The target was TBCC domain-containing protein 1 from Pleocyemata.

Target sequence: MYICELVDGLTAHMGDDTAPCDLKIRRCSKSNIYILQPIRNAVIHKCHDTRIVLGPVSGRIRLSECRNTTLVCAARSVVIADCRGLIVHTLTPQRPILVGGRTQGVTLAPLNIHYPRLKHHMAKAQLQSHINMWNRPLHLECGRIREVRFQLPS

Starting minibinder sequence: MSDEEFWREMVSEQLRQAIAAAPPADRRELEREKRRGPEIEREVELAPGVTVRFARFPFAQRV

In silico complex, binder last:
């Protein structure tokens, strides 16, 4: 599935339960995107001022070069590269990976979504609700690892 | 288990894990929020019978 150059819009897709599909979202702005179905791998690139709400990702979701954007998604692996002003609500069994010295102003929070068939889609993606590493990000910067501290929202 | 019961358990599990991982200074506030239970922050109806709900969490991690 490919969503490209949506501006000041809303798109919503409600899933087929057969097989997770790959998803690409590129150069969307000022938009709301709902893809409520199982997903295999997802790439979100060069989006700004956009809200993105996805069904469970059985593989990896990668956000790159996004700004002022919100993602709500369960995923096996989350990678964030060169993003600014990003809010991510996730449920992920692996430590979120933040890459690049230009990445800043990223907020991580637990998955907070409910929609019909969420339970079924989580099972299809083989994601368990009791394992979440949202608060244990790994920051990769020129071969250095930095510990990120838990904090309450202001 | 209904979809709503699944969601409620998922949110409760996130709160339990956040409290267990929190520095001691933050735990008292998180325990108060756990006692309050999940609150709906936002609700969006995409189609008849298709409603997306977002729970309010009193915690996040800024990087």
């Amino acid at each position: 599935m490919y969503i490209c150059e949506l501006v000041d819009g809303l798109t919503a897709h409600m899933g087929d339960d057969t097989a997770p599909c790959d998803l690409k979202i590129r150069r969307c702005s000022k938009s709301n995107i709902y893809i409520l179905q199982p997903i295999r791998n997802a790439v979100i690139h060069k989006c700004h001022d956009t809200r993105i709400v996805l069904g469970p990702v059985s593989g990896r979701i990668r956000l790159s070069e996004c700004r002022n954007t919100t993602l709500v998604c369960a995923a096996r692996s989350v990678v964030i590269a060169d993003c600014r002003g990003l809010i991510v609500h996730t449920l992920t069994p692996q430590r979120p990976i933040l890459v690049g010295g230009r990445t800043q102003g990223v907020t991580l929070a637990p998955l907070n979504i409910h929609y019909p068939r969420l339970k079924h889609h989580m099972a299809k993606a083989q994601l368990q609700s009791h394992i979440n590493m949202w608060n244990r990000p790994l920051h990769l910067e020129c071969g250095r690892i930095r510990e990120v501290r838990f904090q309450l929202p202001s | 288990m209904s979809d709503e019961e699944f969601w409620r358990e998922m949110v409760s599990e996130q709160l339990r894990q956040a409290i267990a991982a929190a520095p001691p200074a933050d735990r008292r506030e998180l325990e108060r929020e756990k006692r309050r239970g999940p609150e709906i922050e936002r609700e969006v109806e995409l189609a008849p019978g298709v409603t997306v709900r977002f729970a309010r969490f009193p915690f996040a991690q800024r990087v």

All structures and outcomes described here were predicted by computation, and none was measured.

The first mutant, F54V in the binder's second strand, decreased predicted affinity relative to the starting design, which served as the reference. Phe54 had rested against target Val53, Val72, Asn112 and Ile113, whereas valine only grazed the last two. The smaller side chain probably could not span this largely hydrophobic patch.

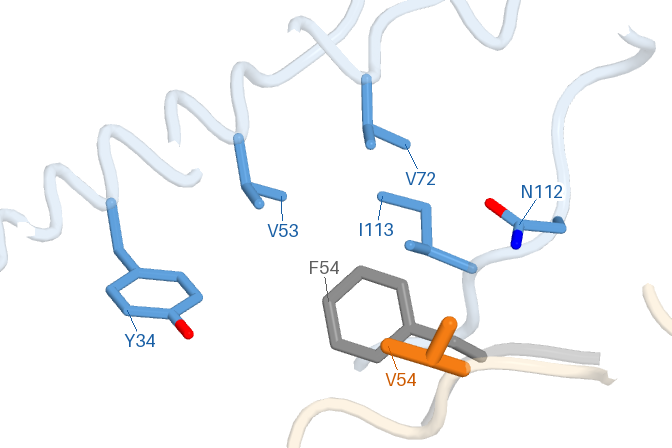
F54V near target Val53, Val72, Asn112 and Ile113, with the old side chain gray, the new one orange and target residues blue. Here and below, any dashes link polar atoms that lie close in one sampled model; the text goes by what most predictions agree on, which may be fewer bonds.

L46G/V52I/V63A, with one mutation in each binder strand, was expected to hurt binding. In the reference, Leu46 lay against target Ala12 and Tyr34, Val52 against target Tyr34 and Ile113, and Val63 against target Leu98, Val106 and His139. The mutant could not be placed reliably on the target, so the loss of hydrophobic bulk at positions 46 and 63 remained only a plausible cause.

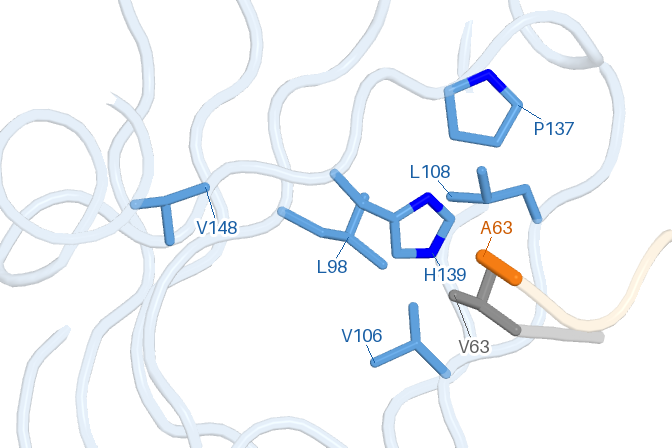
V63A with target Leu98, Val106, Leu108 and His139.

L46W/R53W/F59I left predicted affinity about the same. Binder Trp46 extended the leucine's footprint to target His13, Met14 and Leu36, while Trp53 kept the backbone hydrogen bond to target His114 and also leaned on that residue. In the binder's loop, Ile59 met target Pro110 and Trp134 as phenylalanine had. Wider coverage brought no net benefit.

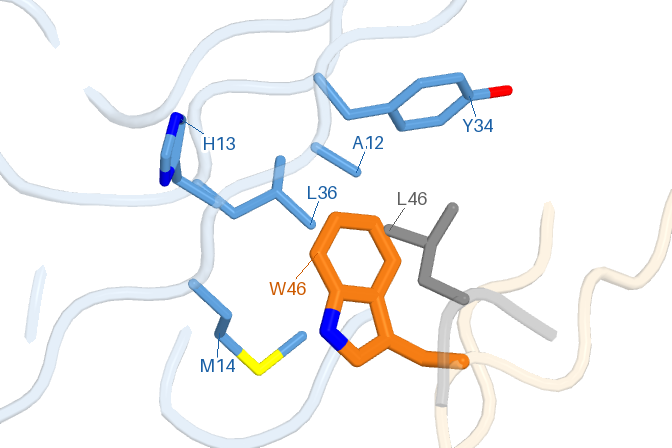
L46W beside target Ala12, His13, Met14, Tyr34 and Leu36.

E13R, in the binder's first helix, made little difference to the modelled interface. Glutamate had rested on target His130; arginine did likewise and added a hydrogen bond to target Ser129. Binder Gln14, however, lost its own bond to the Ser129 backbone and its packing on target Asn132, which may have offset the addition.

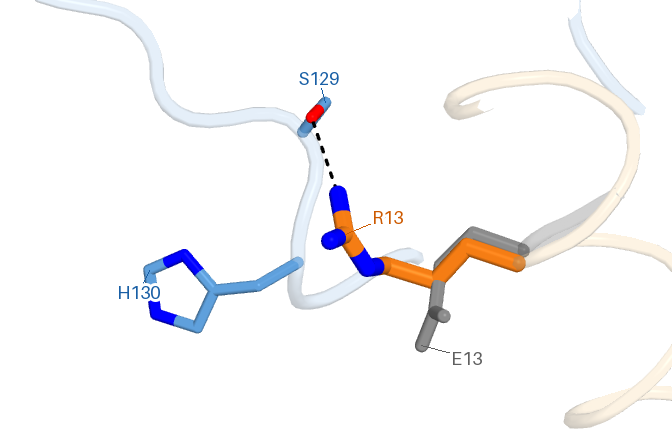
E13R beside target Ser129 and His130.

Q61H, in the binder's third strand, was predicted to be neutral. Histidine preserved the backbone pairing with target Leu108, left target Pro137, and formed hydrogen bonds to the backbone of target Asn135, Arg149 and Phe150. The contacts did not explain why these additions yielded no gain.

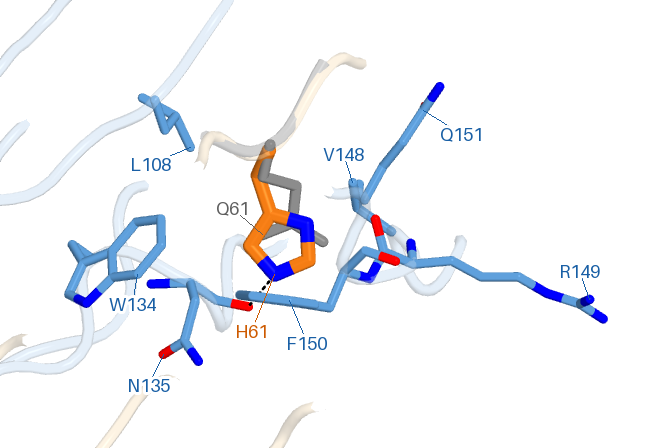
Q61H among target Leu108, Trp134, Asn135, Arg149 and Phe150.

R53N/F54D/A60V produced a large predicted loss, and no dependable binding arrangement emerged. Binder Arg53 had paired with the backbone of target His114, and Ala60, in the loop, had only brushed the target. Placing a charged aspartate on the hydrophobic patch vacated by binder Phe54 was a likely cause, although the three effects were not separated.

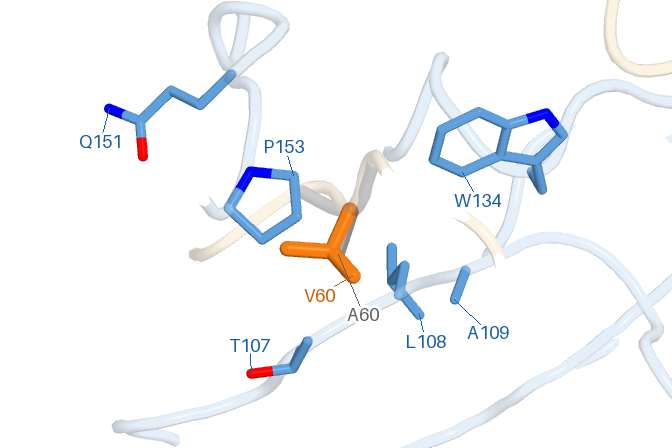
A60V near target Thr107, Leu108, Ala109 and Trp134.

With V44L/F54I/P58M, the modelled interface deteriorated. Leu44, in the binder's first strand, settled against target Tyr34 as binder Val52 lost that contact, and Met58 in the loop scarcely reached the target. Ile54 retained only target Ile113 from the phenylalanine's partners. As with valine, a branched aliphatic residue seemed a poor substitute for the ring, though the other mutations may have contributed.

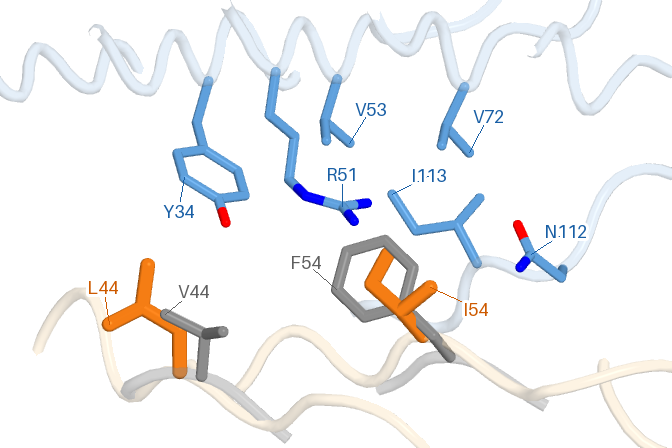
F54I and V44L with target Tyr34, Val53, Val72 and Ile113.

E13N had no appreciable effect on predicted affinity. The shorter asparagine only skimmed target Ser129 and His130, suggesting that the glutamate's packing against His130 had contributed little.

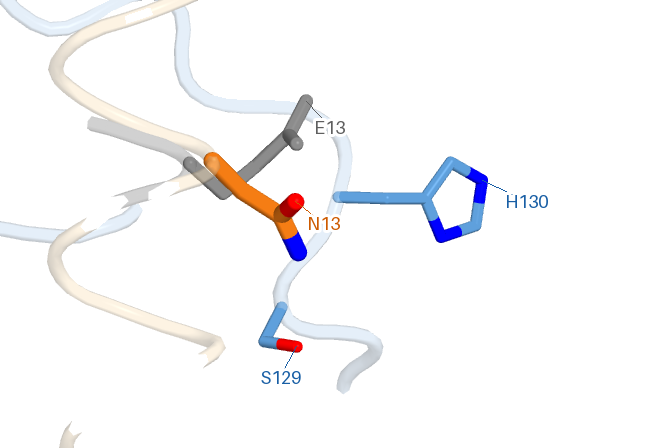
E13N next to target Ser129 and His130.

For F59L, predicted binding was essentially unchanged. Leucine lay against target Pro110 and Trp134, just as phenylalanine and isoleucine had. This loop position appeared to accept a hydrophobic side chain without requiring an aromatic one.

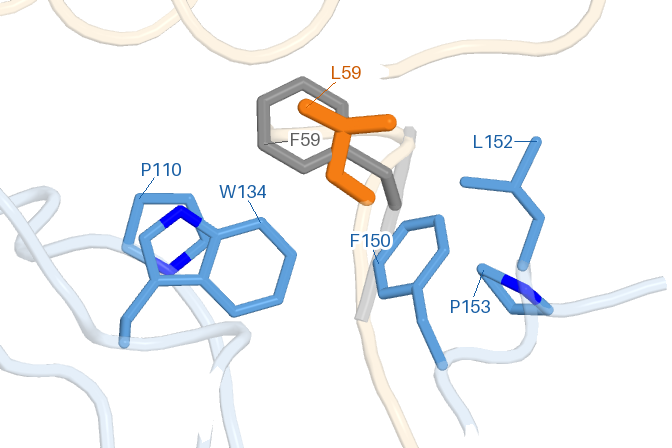
F59L with target Pro110, Trp134 and Leu152.

L30A, in the binder's second helix, was expected neither to help nor to hurt. Neither residue contacted the target consistently. Binder Phe59 also lost its packing on target Pro110 and Trp134 in this model, apparently without cost.

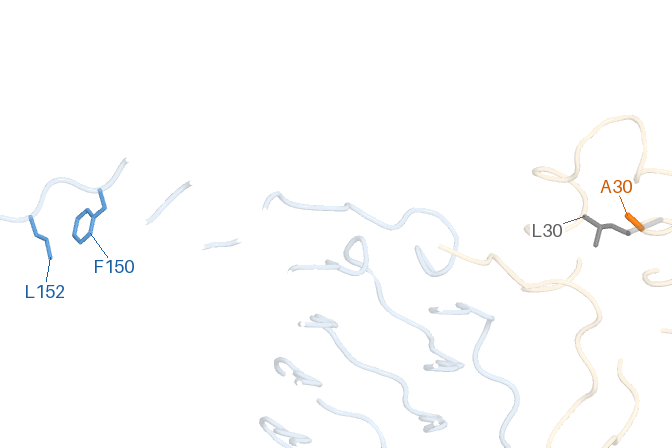
L30A with target Phe150 and Leu152.

W7F, in the binder's first helix, greatly increased predicted affinity, and this mutant became the reference. Tryptophan had hydrogen-bonded to the backbone of target Ile113 and rested on target His114. Phenylalanine gave up the bond but packed against both residues, and binder Phe54 gained contact with target Arg51. The smaller ring may have seated the helix better, with fit outweighing the lost hydrogen bond.

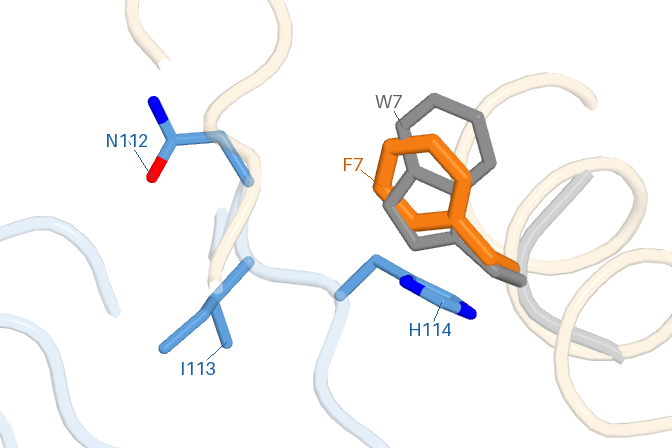
W7F beside target Asn112, Ile113 and His114.

E13Q/R53K/A55V was expected to reduce affinity relative to the new reference. Binder Gln13 added hydrogen bonds to target Ser129 and the His130 backbone. In the binder's second strand, Lys53 and Val55 stayed paired with target His114 and Asn112, respectively, but position 55 exchanged a further hydrogen bond to Asn112 for packing. Binder Phe6 also lost contact with target Leu118. No single mutation could be blamed.

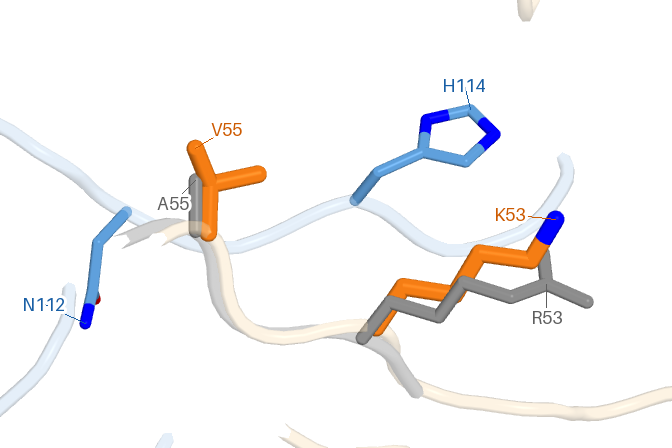
R53K and A55V alongside target Asn112 and His114.

Predicted affinity decreased with R42E/R53K/A55V. In the binder's first strand, Glu42 replaced a like-charge encounter with target Arg51 by a salt bridge, ordinarily a favorable exchange. Yet the additional bond from position 55 to target Asn112 disappeared again, as did the contact between binder Phe6 and target Leu118. This recurrence pointed to the shared R53K/A55V pair.

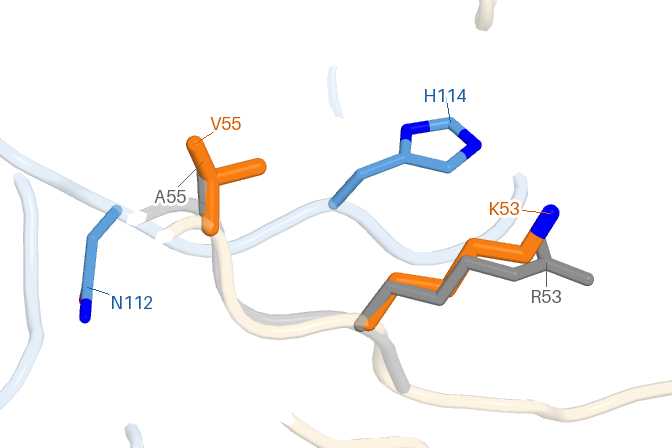
R53K and A55V with target Asn112 and His114.

E13Q/L15Y/R42E improved the modelled interface and was carried forward, together with W7F, as the reference. Binder Gln13 hydrogen-bonded to target Ser129 and the His130 backbone, and binder Glu42 formed the salt bridge with target Arg51. Tyr15 in the first helix, like the leucine before it, made no lasting target contact. Elsewhere, binder Gln17 gained hydrogen bonds to target Asn132 and Asn135, and binder Arg53 to target His114. Better polar complementarity was a reasonable explanation, though no mutation was isolated. The result also strengthened the suspicion that R53K/A55V had caused the two preceding losses.

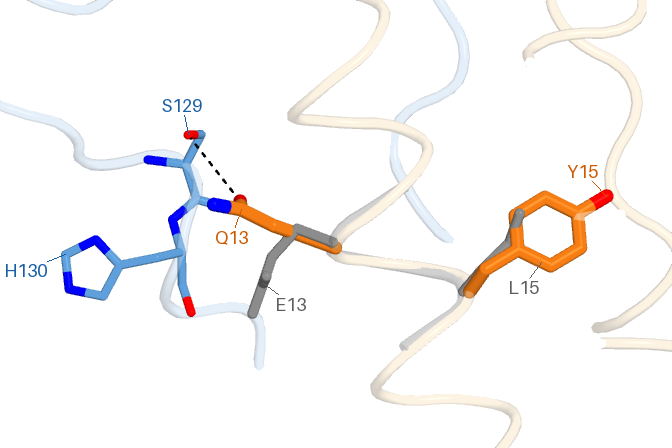
E13Q and L15Y with target Ser129 and His130.

M10A/F57L/F59Y was expected to reduce affinity sharply. Met10, in the binder's first helix, had reached target Leu91 and Leu111, whereas alanine made no stable contact. In the binder's loop, Leu57 kept target Asn112 and Tyr59 kept target Trp134, but both lost target Pro110. The combined removal of nonpolar packing probably mattered, as might the accompanying loss of hydrogen bonds from binder Gln17.

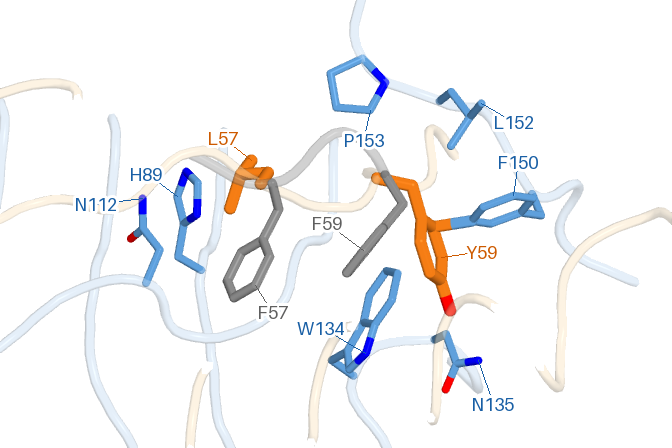
F57L and F59Y near target Asn112, Trp134 and Asn135.

E4D/V52M/A55L gave a predicted loss. Binder position 4, in the first helix, remained marginal to the interface, and Met52 added target Leu36 to the valine's partners. Leu55 kept its hydrogen bonds to target Asn112 but no longer packed there, and binder Phe6 again parted from target Leu118. Every mutant that enlarged Ala55 had thus fared worse, suggesting limited room, although each carried other mutations.

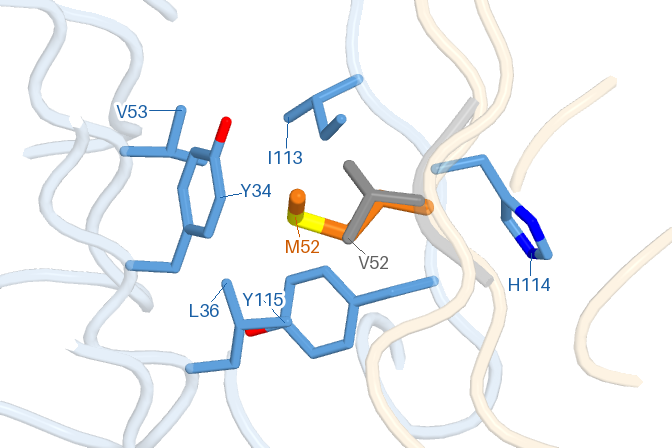
V52M among target Tyr34, Leu36 and Ile113.

With F54E, the modelled interface deteriorated severely. Glutamate kept contact with target Ile113, hydrogen-bonded to target Asn112 and formed a salt bridge with target Arg51, but binder Glu42 lost its own bridge to that arginine. Packing on target Val53 vanished, as it had with valine and isoleucine. The polar contacts apparently could not repay the loss of the ring and the cost of desolvating a charge.

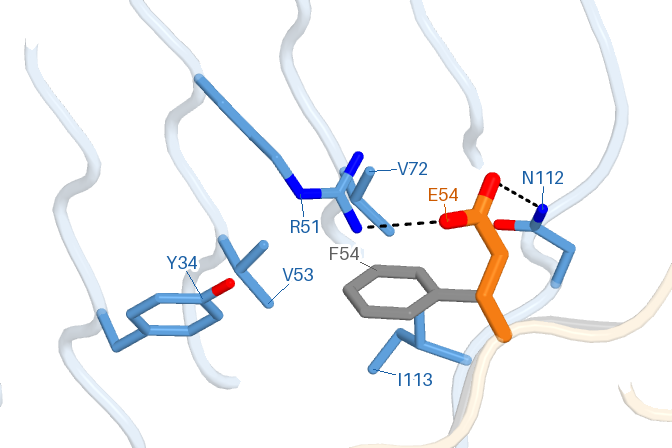
F54E with target Arg51, Val53, Asn112 and Ile113.

D3L, near the start of the binder's first helix, caused a large decrease in predicted affinity. Aspartate had lain against target Arg117 and hydrogen-bonded to its backbone. Leucine, whose side chain cannot form that bond, met target His114 instead. Farther along the helix, binder Gln14 and Gln17 lost hydrogen bonds to target Asn132, suggesting that Asp3 had helped position the whole helix.

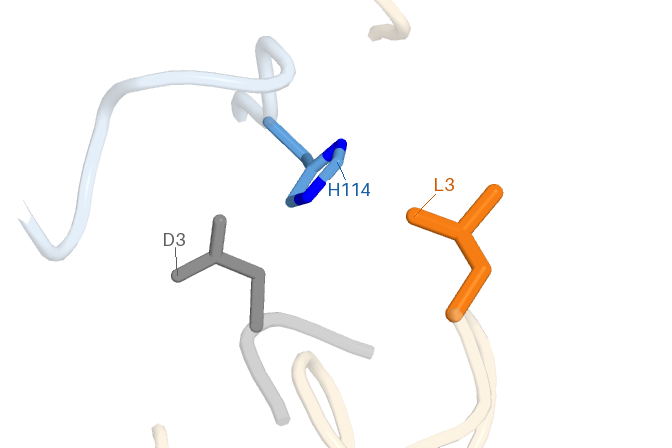
D3L near target His114, with the old binder laid onto the new pose.

F59Y on its own was expected to hurt binding. Tyrosine stayed on target Trp134 but left target Pro110, and binder Gln17 lost its bond to target Asn135. Because the Pro110 contact had disappeared harmlessly in L30A, its loss was an incomplete explanation; the added hydroxyl may have been poorly accommodated. The steeper decline of M10A/F57L/F59Y implied that M10A, F57L or both had done further harm.

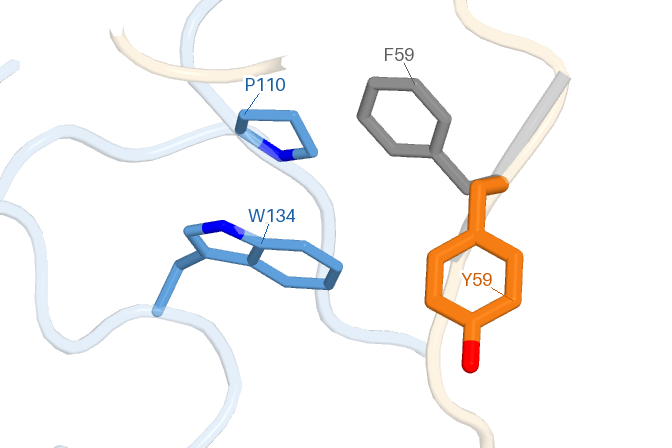
F59Y beside target Pro110 and Trp134.

The best design overall was W7F/E13Q/L15Y/R42E, which had a confidently modelled interface and a large predicted gain over the starting design.

Final sequence: MSDEEFFREMVSQQYRQAIAAAPPADRRELEREKRRGPEIEEEVELAPGVTVRFARFPFAQRV

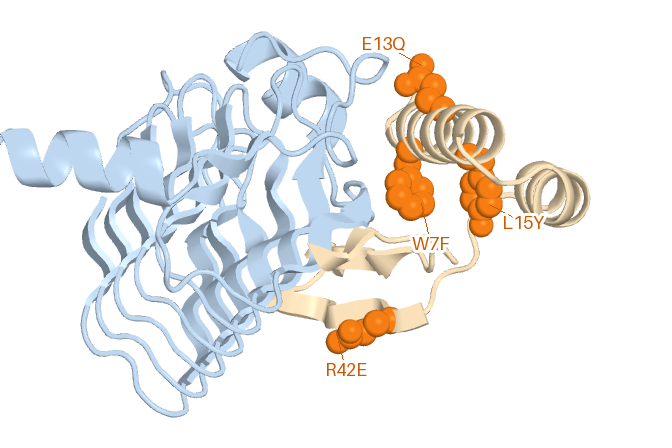
The final complex, with the target pale blue, the binder pale orange and the side chains of W7F/E13Q/L15Y/R42E as orange spheres.

Taken together, the predictions favored a binder that paired its strands with the backbone of target Val106, Leu108, Asn112 and His114 and covered the adjacent nonpolar surface. The clearest preferences in the binder were Phe7, rather than tryptophan, against target Ile113 and His114; the ring of Phe54 over target Val53 and Ile113; and the hydrogen-bonding Asp3 at target Arg117. Evidence from combined mutations more tentatively supported hydrophobic Met10, Leu46, Phe57 and Val63 in the binder, along with Arg53 and a small Ala55. It likewise favored a neutral amide at binder position 13, facing target Ser129 and His130, and an acid at position 42, opposite target Arg51. Binder position 59 tolerated phenylalanine, leucine and probably isoleucine.

The predictions disfavored smaller aliphatic or acidic residues at binder position 54, leucine at 3, tyrosine at 59 and, less certainly, added bulk at 55. Extra contacts from binder Trp46 or His61 came with no predicted benefit, so a well-fitting side chain appeared to matter more than a wider footprint.